Client: A phenylalanine sits among the leucines and valines of the site on my target, a bacterial FAS1 domain-containing protein.

The target sequence is: MKKTLIALALTAGATFSAMAQDIVDTAVKAGNFKTLVAAVQAAGLVDTLKGPGPFTVFAPTDEAFAKIPKATLDGLLADKAALTKVLTYHVVPGKVMASDVKAGKVKTVQGQELTVSTSMGVMVDQSKVIATDVAASNGVIHAIDTVLMPK

My starting 66-residue minibinder is: MHFDKYSEKQAAAIFAIMMILLGIFRAIARERNGGEDPELDRKFDEVERDMVDEFREWLRERRRSQ

Backbone model:
């Protein structure tokens, strides 16, 4: 897939065009998901969160993605609107540091709220936060053990 | 996709994050099917193309209002 959209998005800012294009090209070409993860950590997420942000990303681990039932994934692929909701449900506007996480509700880019629980470690909905403040001097990534699904 | 309350840079960042997460979904799904799966890849390609087209249209309309 061509990344013409990323180039158009960056007519207002050359830096985002180059970075966004590399990440999207990598994702589309990726049969190698380790390369995709490395590219996200080294270049894309940190700079992206600083520039337009801040944003907090609840990033599922490889094991978290593996827990998605095949039927669920097939359903999401047949329903682009539902898939878009899942993807944006992992993104929260603002910088939510581990120290700022309190029991309550946090609104996602998708629009629905995540329910934060702190009694048995930090949980967002039914997903356990297994690492906090990952890889971000200018943004925040929290690793979670289960993919978040909006209702 | 509703990026209207975000700047162009913020929307691009959110879109990039979405595409990265979608790429991870593809990689895991391929691994479950034993590696290469052209039919699965075709489904992901269609979804990705549709999302790219929607973002391109949003950006085009945003810039017409500037």
């Amino acid at each position: 897939m061509k990344k013409t959209l990323i180039a158009l998005a960056l007519t207002a800012g050359a830096t985002f065009s180059a970075m966004a294009q590399d990440i999207v090209d990598t994702a589309v070409k990726a049969g190698n998901f380790k390369t995709l993860v490395a590219a996200v950590q080294a270049a894309g997420l940190v700079d992206t969160l600083k520039g337009p942000g801040p944003f907090t990303v609840f990033a599922p681990t490889d094991e978290a993605f593996a827990k998605i039932p095949k039927a669920t994934l097939d359903g999401l692929l047949a329903d682009k609107a539902a898939l878009t909701k899942v993807l944006t449900y992992h993104v929260v506007p603002g910088k939510v540091m581990a120290s700022d996480v309190k029991a309550g509700k946090v609104k996602t880019v998708q629009g629905q709220e995540l329910t934060v629980s702190t009694s048995m470690g930090v949980m967002v909905d039914q997903s356990k936060v297994i690492a906090t403040d990952v890889a971000a001097s200018n943004g925040v990534i929290h690793a979670i053990d289960t993919v978040l699904m909006p209702k | 996709m509703h990026f209207d309350k975000y700047s162009e840079k913020q929307a691009a960042a959110i879109f990039a994050i979405m595409m990265i997460l979608l790429g991870i979904f593809r990689a895991i799904a391929r691994e479950r099917n034993g590696g290469e799966d052209p039919e699965l890849d075709r489904k992901f390609d269609e979804v990705e193309r549709d999302m790219v087209d929607e973002f391109r249209e949003w950006l085009r309309e945003r810039r017409r209002s500037q």

Consultant: That is target Phe65, which meets the binder's first helix. The second helix lies against target Leu77 and Lys80. All structures and binding effects here are computed, not measured.

Client: The first step changes binder Met51 to Glu. Is predicted binding up, down or flat?

Consultant: Far down. Met51 rests against target Lys80, Leu83, Thr84 and Leu87, while the variant has no reliable pose. This mostly nonpolar patch probably resists a buried charge. Met stays.

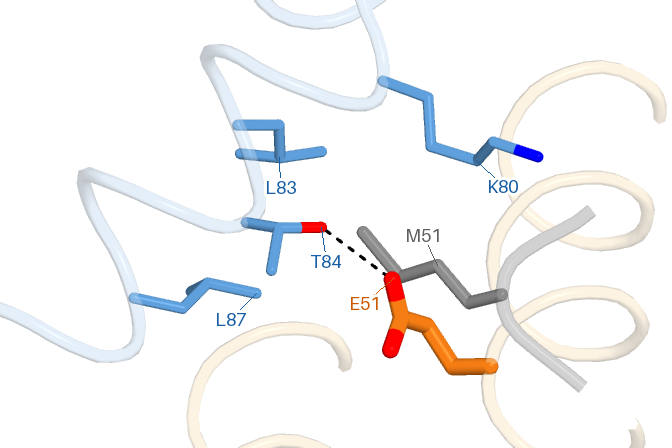
Binder Met51 to Glu, with the old side chain gray, the new one orange, and target Lys80, Leu83, Thr84 and Leu87 blue. The close-ups each come from a single predicted structure, whose polar contacts are dashed; the description keeps to bonds found in a majority of the models.

Client: After binder Arg56 to Leu, does predicted binding move?

Consultant: It stays about level. Arg56 has no lasting contact, and Leu only grazes target Ala39 and Ala43 in a shifted pose. The substitution is not kept.

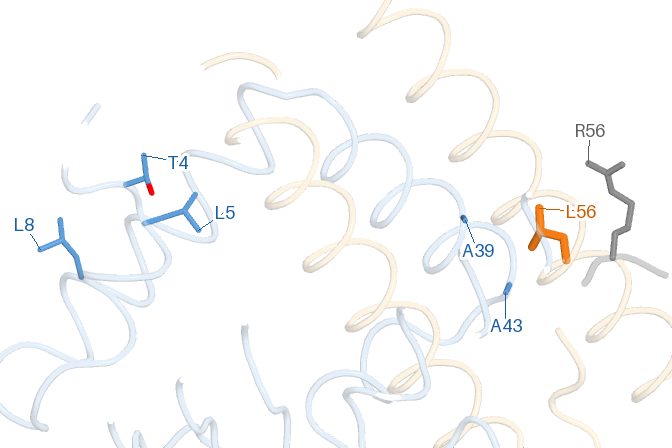
Binder Arg56 to Leu, with target residues including Ala39 and Ala43.

Client: Is binder Glu8 to Ile with Glu46 to Arg better, worse or the same as the best design so far?

Consultant: Better, by prediction, and both carry forward. Neither glutamate has a steady target partner, nor does Arg46, but Ile8 reaches target Leu45. That hydrophobic contact may help, though the pose also shifts and neither substitution is tested alone.

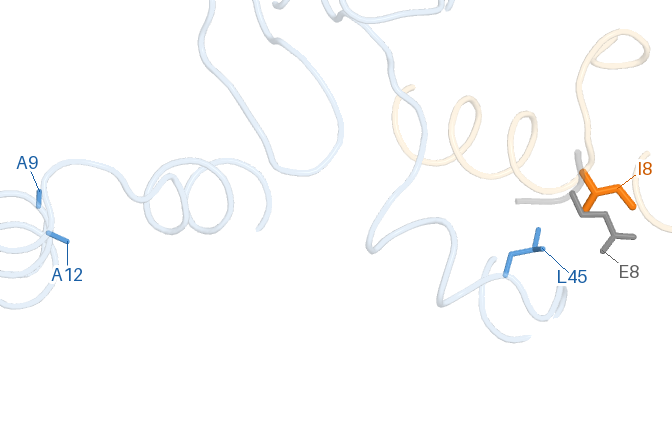
Binder Glu8 to Ile, with target Ala9, Ala12 and Leu45.

Client: After Val47 to Ala and Glu54 to Asp, is the binder expected to bind more or less avidly?

Consultant: Apparently neither, so both are dropped. Binder position 47 trades target Lys80 and Leu83 for Leu77. Asp54 preserves the salt bridge to target Lys80, which may explain the tolerance.

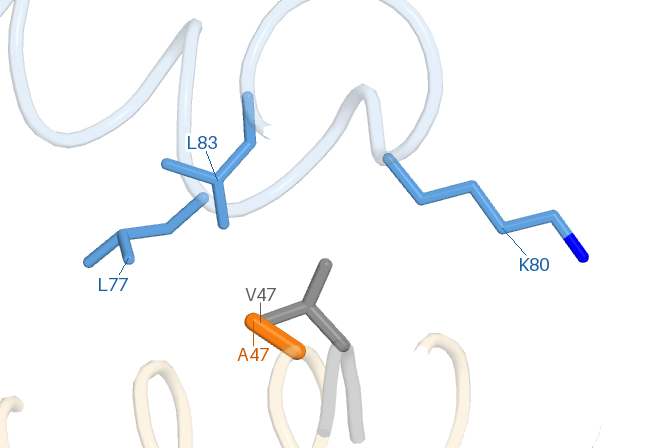
Binder Val47 to Ala, with target Leu77, Lys80 and Leu83.

Client: Choose a label for binder Met18 to Trp: beneficial, detrimental or neutral.

Consultant: Strongly detrimental in the prediction. Met18 fits against target Thr84, Leu87 and Thr88, and no convincing pose emerges with Trp. The rigid ring is probably too large for a space that suits flexible Met.

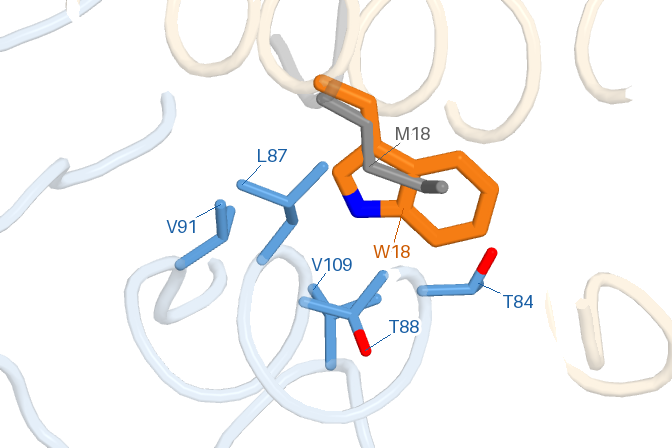
Binder Met18 to Trp, with target Thr84, Leu87, Thr88, Val91 and Val109.

Client: Up, down or flat for binder Ile14 to Trp?

Consultant: Predicted binding goes sharply down. Ile14 nestles against target Phe55 and Val109, whereas the variant cannot be placed with confidence. This spot seems to need a particular shape as well as hydrophobicity.

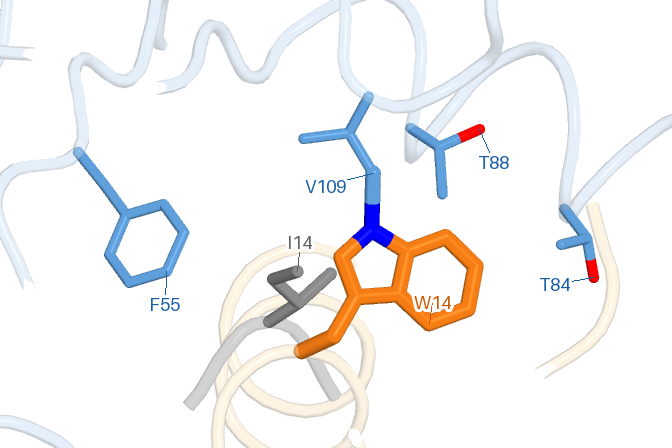
Binder Ile14 to Trp, with target Phe55, Thr84, Thr88 and Val109.

Client: Does modelled binding change after binder Leu40 to Asn?

Consultant: No, it stays roughly level. Leu40 skims target Leu73 and Leu77, and Asn skims Asp74 and Leu77, so little seems at stake. Leu stays.

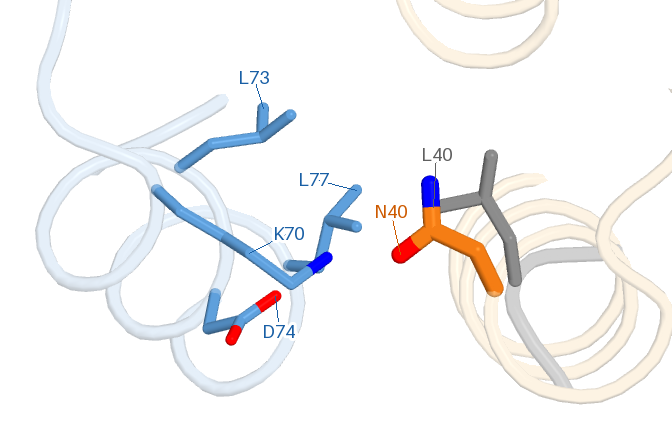
Binder Leu40 to Asn, with target Lys70, Leu73, Asp74 and Leu77.

Client: Is binder Ala29 to Leu better, worse or the same?

Consultant: Worse, as computed. Ala29 sits against target Phe65, while Leu meets target Leu73 instead and the pose moves. A small side chain may let the helix settle closer, and Ala is retained.

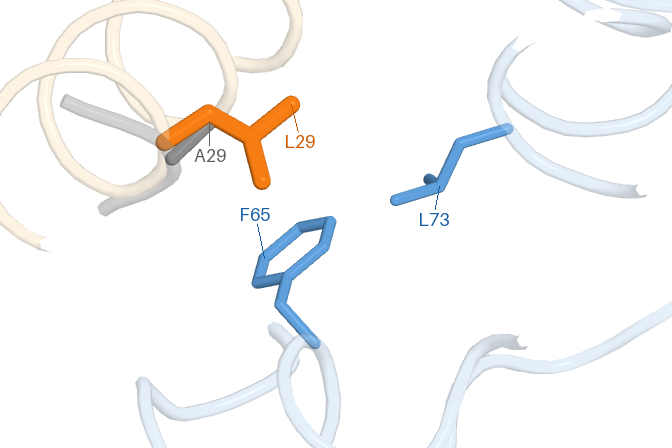
Binder Ala29 to Leu, with target Phe65 and Leu73.

Client: With Arg32 to Lys and Glu54 to Gln, does the binder bind more or less avidly?

Consultant: Much less avidly, the prediction suggests. Arg32 only brushes target Phe65 and Ala66 here, and Lys gains hydrogen bonds to the backbone of target Ala66 and Ile68. Gln54 still touches target Lys80 but loses the salt bridge. That loss is a plausible cause, though this step cannot separate the substitutions.

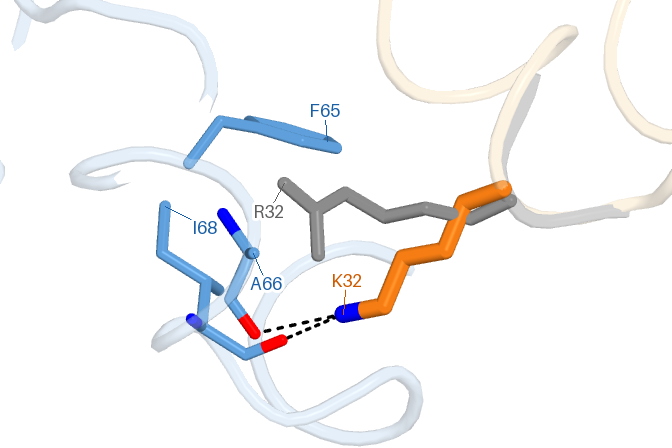
Binder Arg32 to Lys, with the old binder laid onto the new pose beside target Phe65, Ala66 and Ile68.

Client: Beneficial, detrimental or neutral: binder Ala12 to Tyr with Asp50 to Arg?

Consultant: Predicted neutral, and neither is kept. Tyr loses alanine's faint contact with target Leu45 and Thr48. Arg50 leans on target Lys80, which Asp only grazes. Both positions look peripheral in this design.

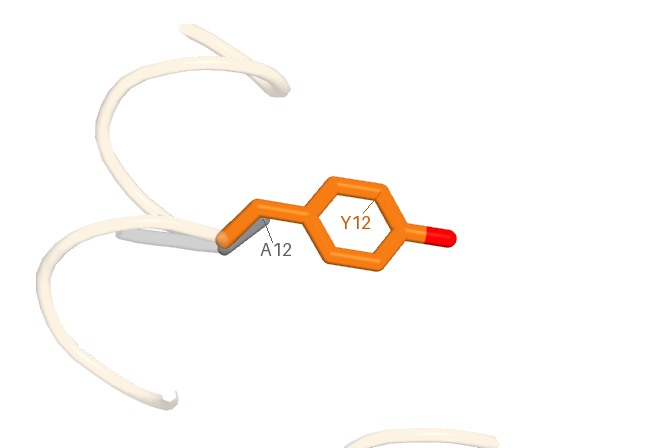
Binder Ala12 to Tyr, with the old binder laid onto the new pose and no target residue near enough to draw.

Client: Up, down or flat for binder Ile14 to Met with Arg56 to Phe?

Consultant: Far down in the prediction, with no dependable pose. Ile14 contacts target Phe55 and Val109, while Arg56 hardly reaches target Ala39. I suspect the loss of branched Ile, given the earlier steps at both positions, but Phe56 could contribute.

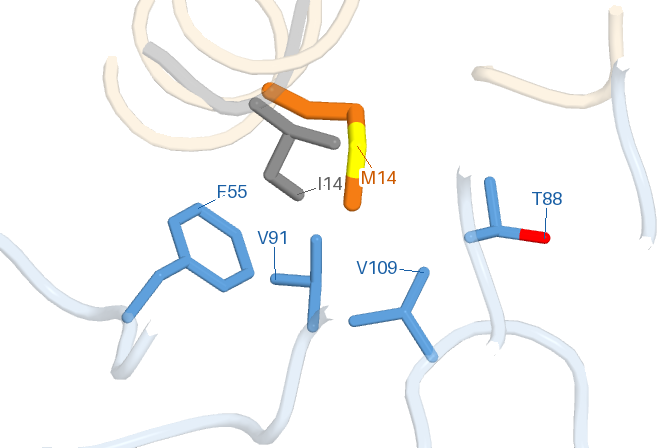
Binder Ile14 to Met, with target Phe55, Thr88, Val91 and Val109.

Client: After binder Tyr6 to Met, does expected binding move?

Consultant: Yes, it goes down. Tyr6, in a loop, lies against target Val109, which Met scarcely reaches. New contacts from binder Met1 apparently do not compensate.

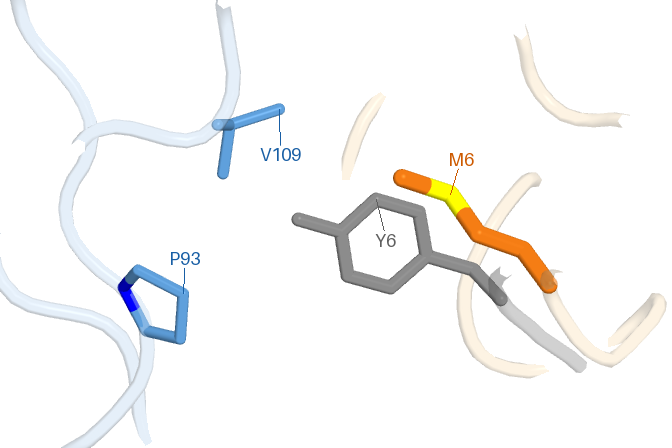
Binder Tyr6 to Met, with target Pro93 and Val109.

Client: Is binder Tyr6 to Gln better, worse or the same as the best design so far?

Consultant: Far worse by prediction, without a trustworthy pose. Both replacements suggest that the broad ring covers target Val109 better than a flexible chain, especially a polar one. Tyr stays.

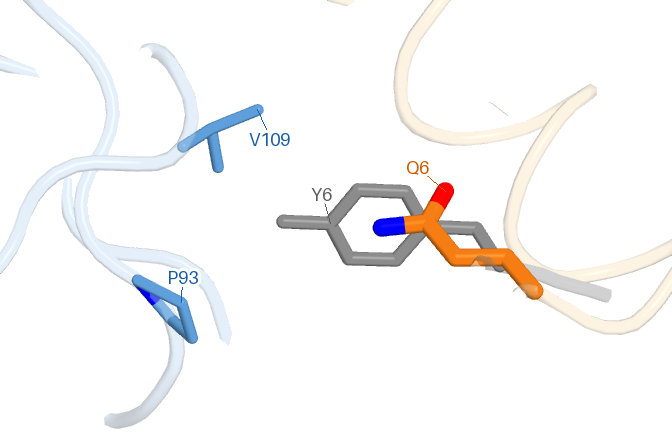
Binder Tyr6 to Gln, with target Pro93 and Val109.

Client: After Ile8 to Glu and Ile24 to Met, does the binder bind more or less avidly?

Consultant: More avidly, as modelled, and both carry forward. Restoring Glu8 gives up target Leu45, so that contact looks dispensable. Ile24 merely brushes target Thr26, whereas Met settles against target Phe33 in a shifted pose. Its longer reach may help, but its share is not isolated.

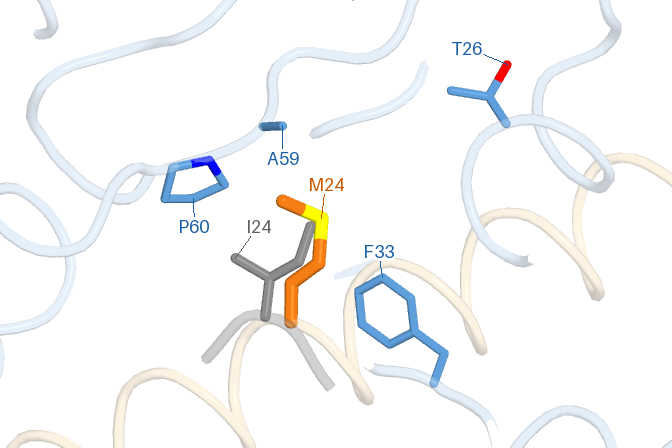
Binder Ile24 to Met, with target Thr26, Phe33, Ala59 and Pro60.

Client: Which label fits binder Arg32 to Leu: beneficial, detrimental or neutral?

Consultant: Predicted to be highly detrimental. Arg32 now donates a hydrogen bond to the backbone of target Ile68. Leu touches target Ala66, but its side chain has no donor, which probably explains the loss. Arg stays.

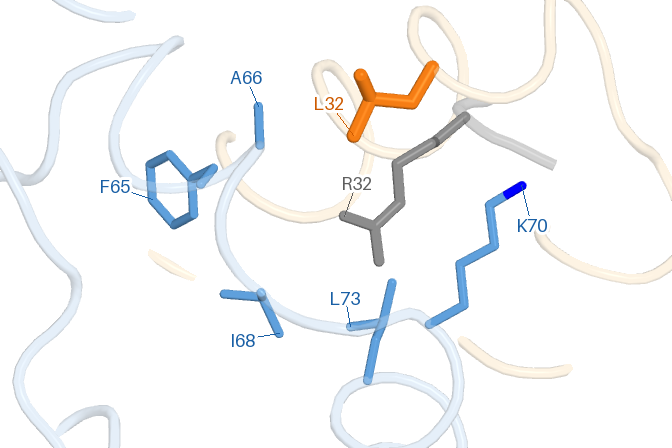
Binder Arg32 to Leu, with target residues including Phe65, Ala66 and Ile68.

Client: Up, down or flat for binder Ala16 to Leu with Glu54 to Tyr?

Consultant: Computed binding is far down. Binder position 16 moves from target Leu49 to Phe16 and Leu45, and Tyr54 forfeits the salt bridge to target Lys80. Added bulk, lost charge or both could be responsible.

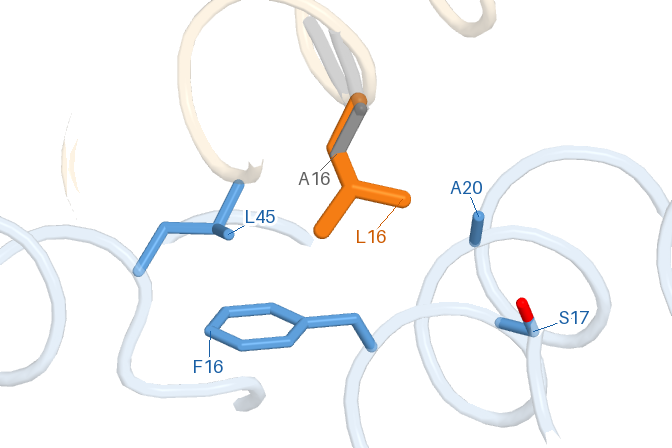
Binder Ala16 to Leu, with the old binder laid onto the new pose beside target Phe16, Ser17, Ala20 and Leu45.

Client: Does predicted binding change after binder Phe25 to Met?

Consultant: Yes, it goes up, and Met is kept. Phe25 contacts target Phe65, Leu87 and Val147. As the pose shifts, Met holds on to target Phe65 and swaps the others for Leu73 and Leu83. A flexible chain may follow this hydrophobic surface more closely than a ring.

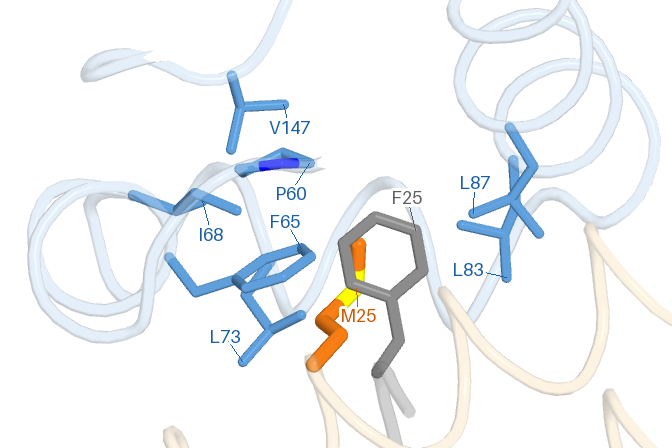
Binder Phe25 to Met, with target residues including Phe65, Leu73, Leu83, Leu87 and Val147.

Client: Which design is best overall?

Consultant: The one carrying Ile24 to Met, Phe25 to Met and Glu46 to Arg. It is predicted to bind far better than the start, with a confidently modelled interface.

Its sequence is: MHFDKYSEKQAAAIFAIMMILLGMMRAIARERNGGEDPELDRKFDRVERDMVDEFREWLRERRRSQ

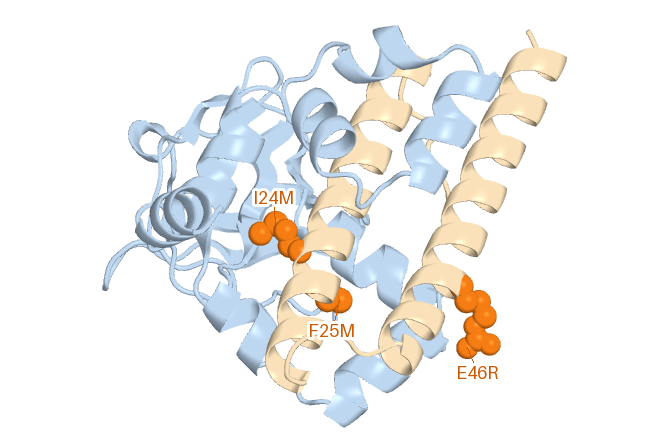
The final complex, with the target pale blue, the binder pale orange and the side chains that differ from the start as orange spheres.

Client: What does this target want from a binder?

Consultant: The predictions favor a closely fitted hydrophobic face. That means the binder's aromatic Tyr6 on target Val109, branched Ile14 on target Phe55 and Val109, and flexible Met18 and Met51 along the target helix bearing Thr84. Around target Phe65, they favor binder Met25 and a small Ala29, with Met24 supported only as part of a pair.

At the edges, they favor a hydrogen-bond donor at binder position 32 for the target backbone at Ala66 and Ile68. An acid at binder position 54 probably suits target Lys80, though it is never changed alone. On the binder, they argue against Trp at 14 or 18, Leu at 29 or 32, Glu at 51, and losing the ring at 6.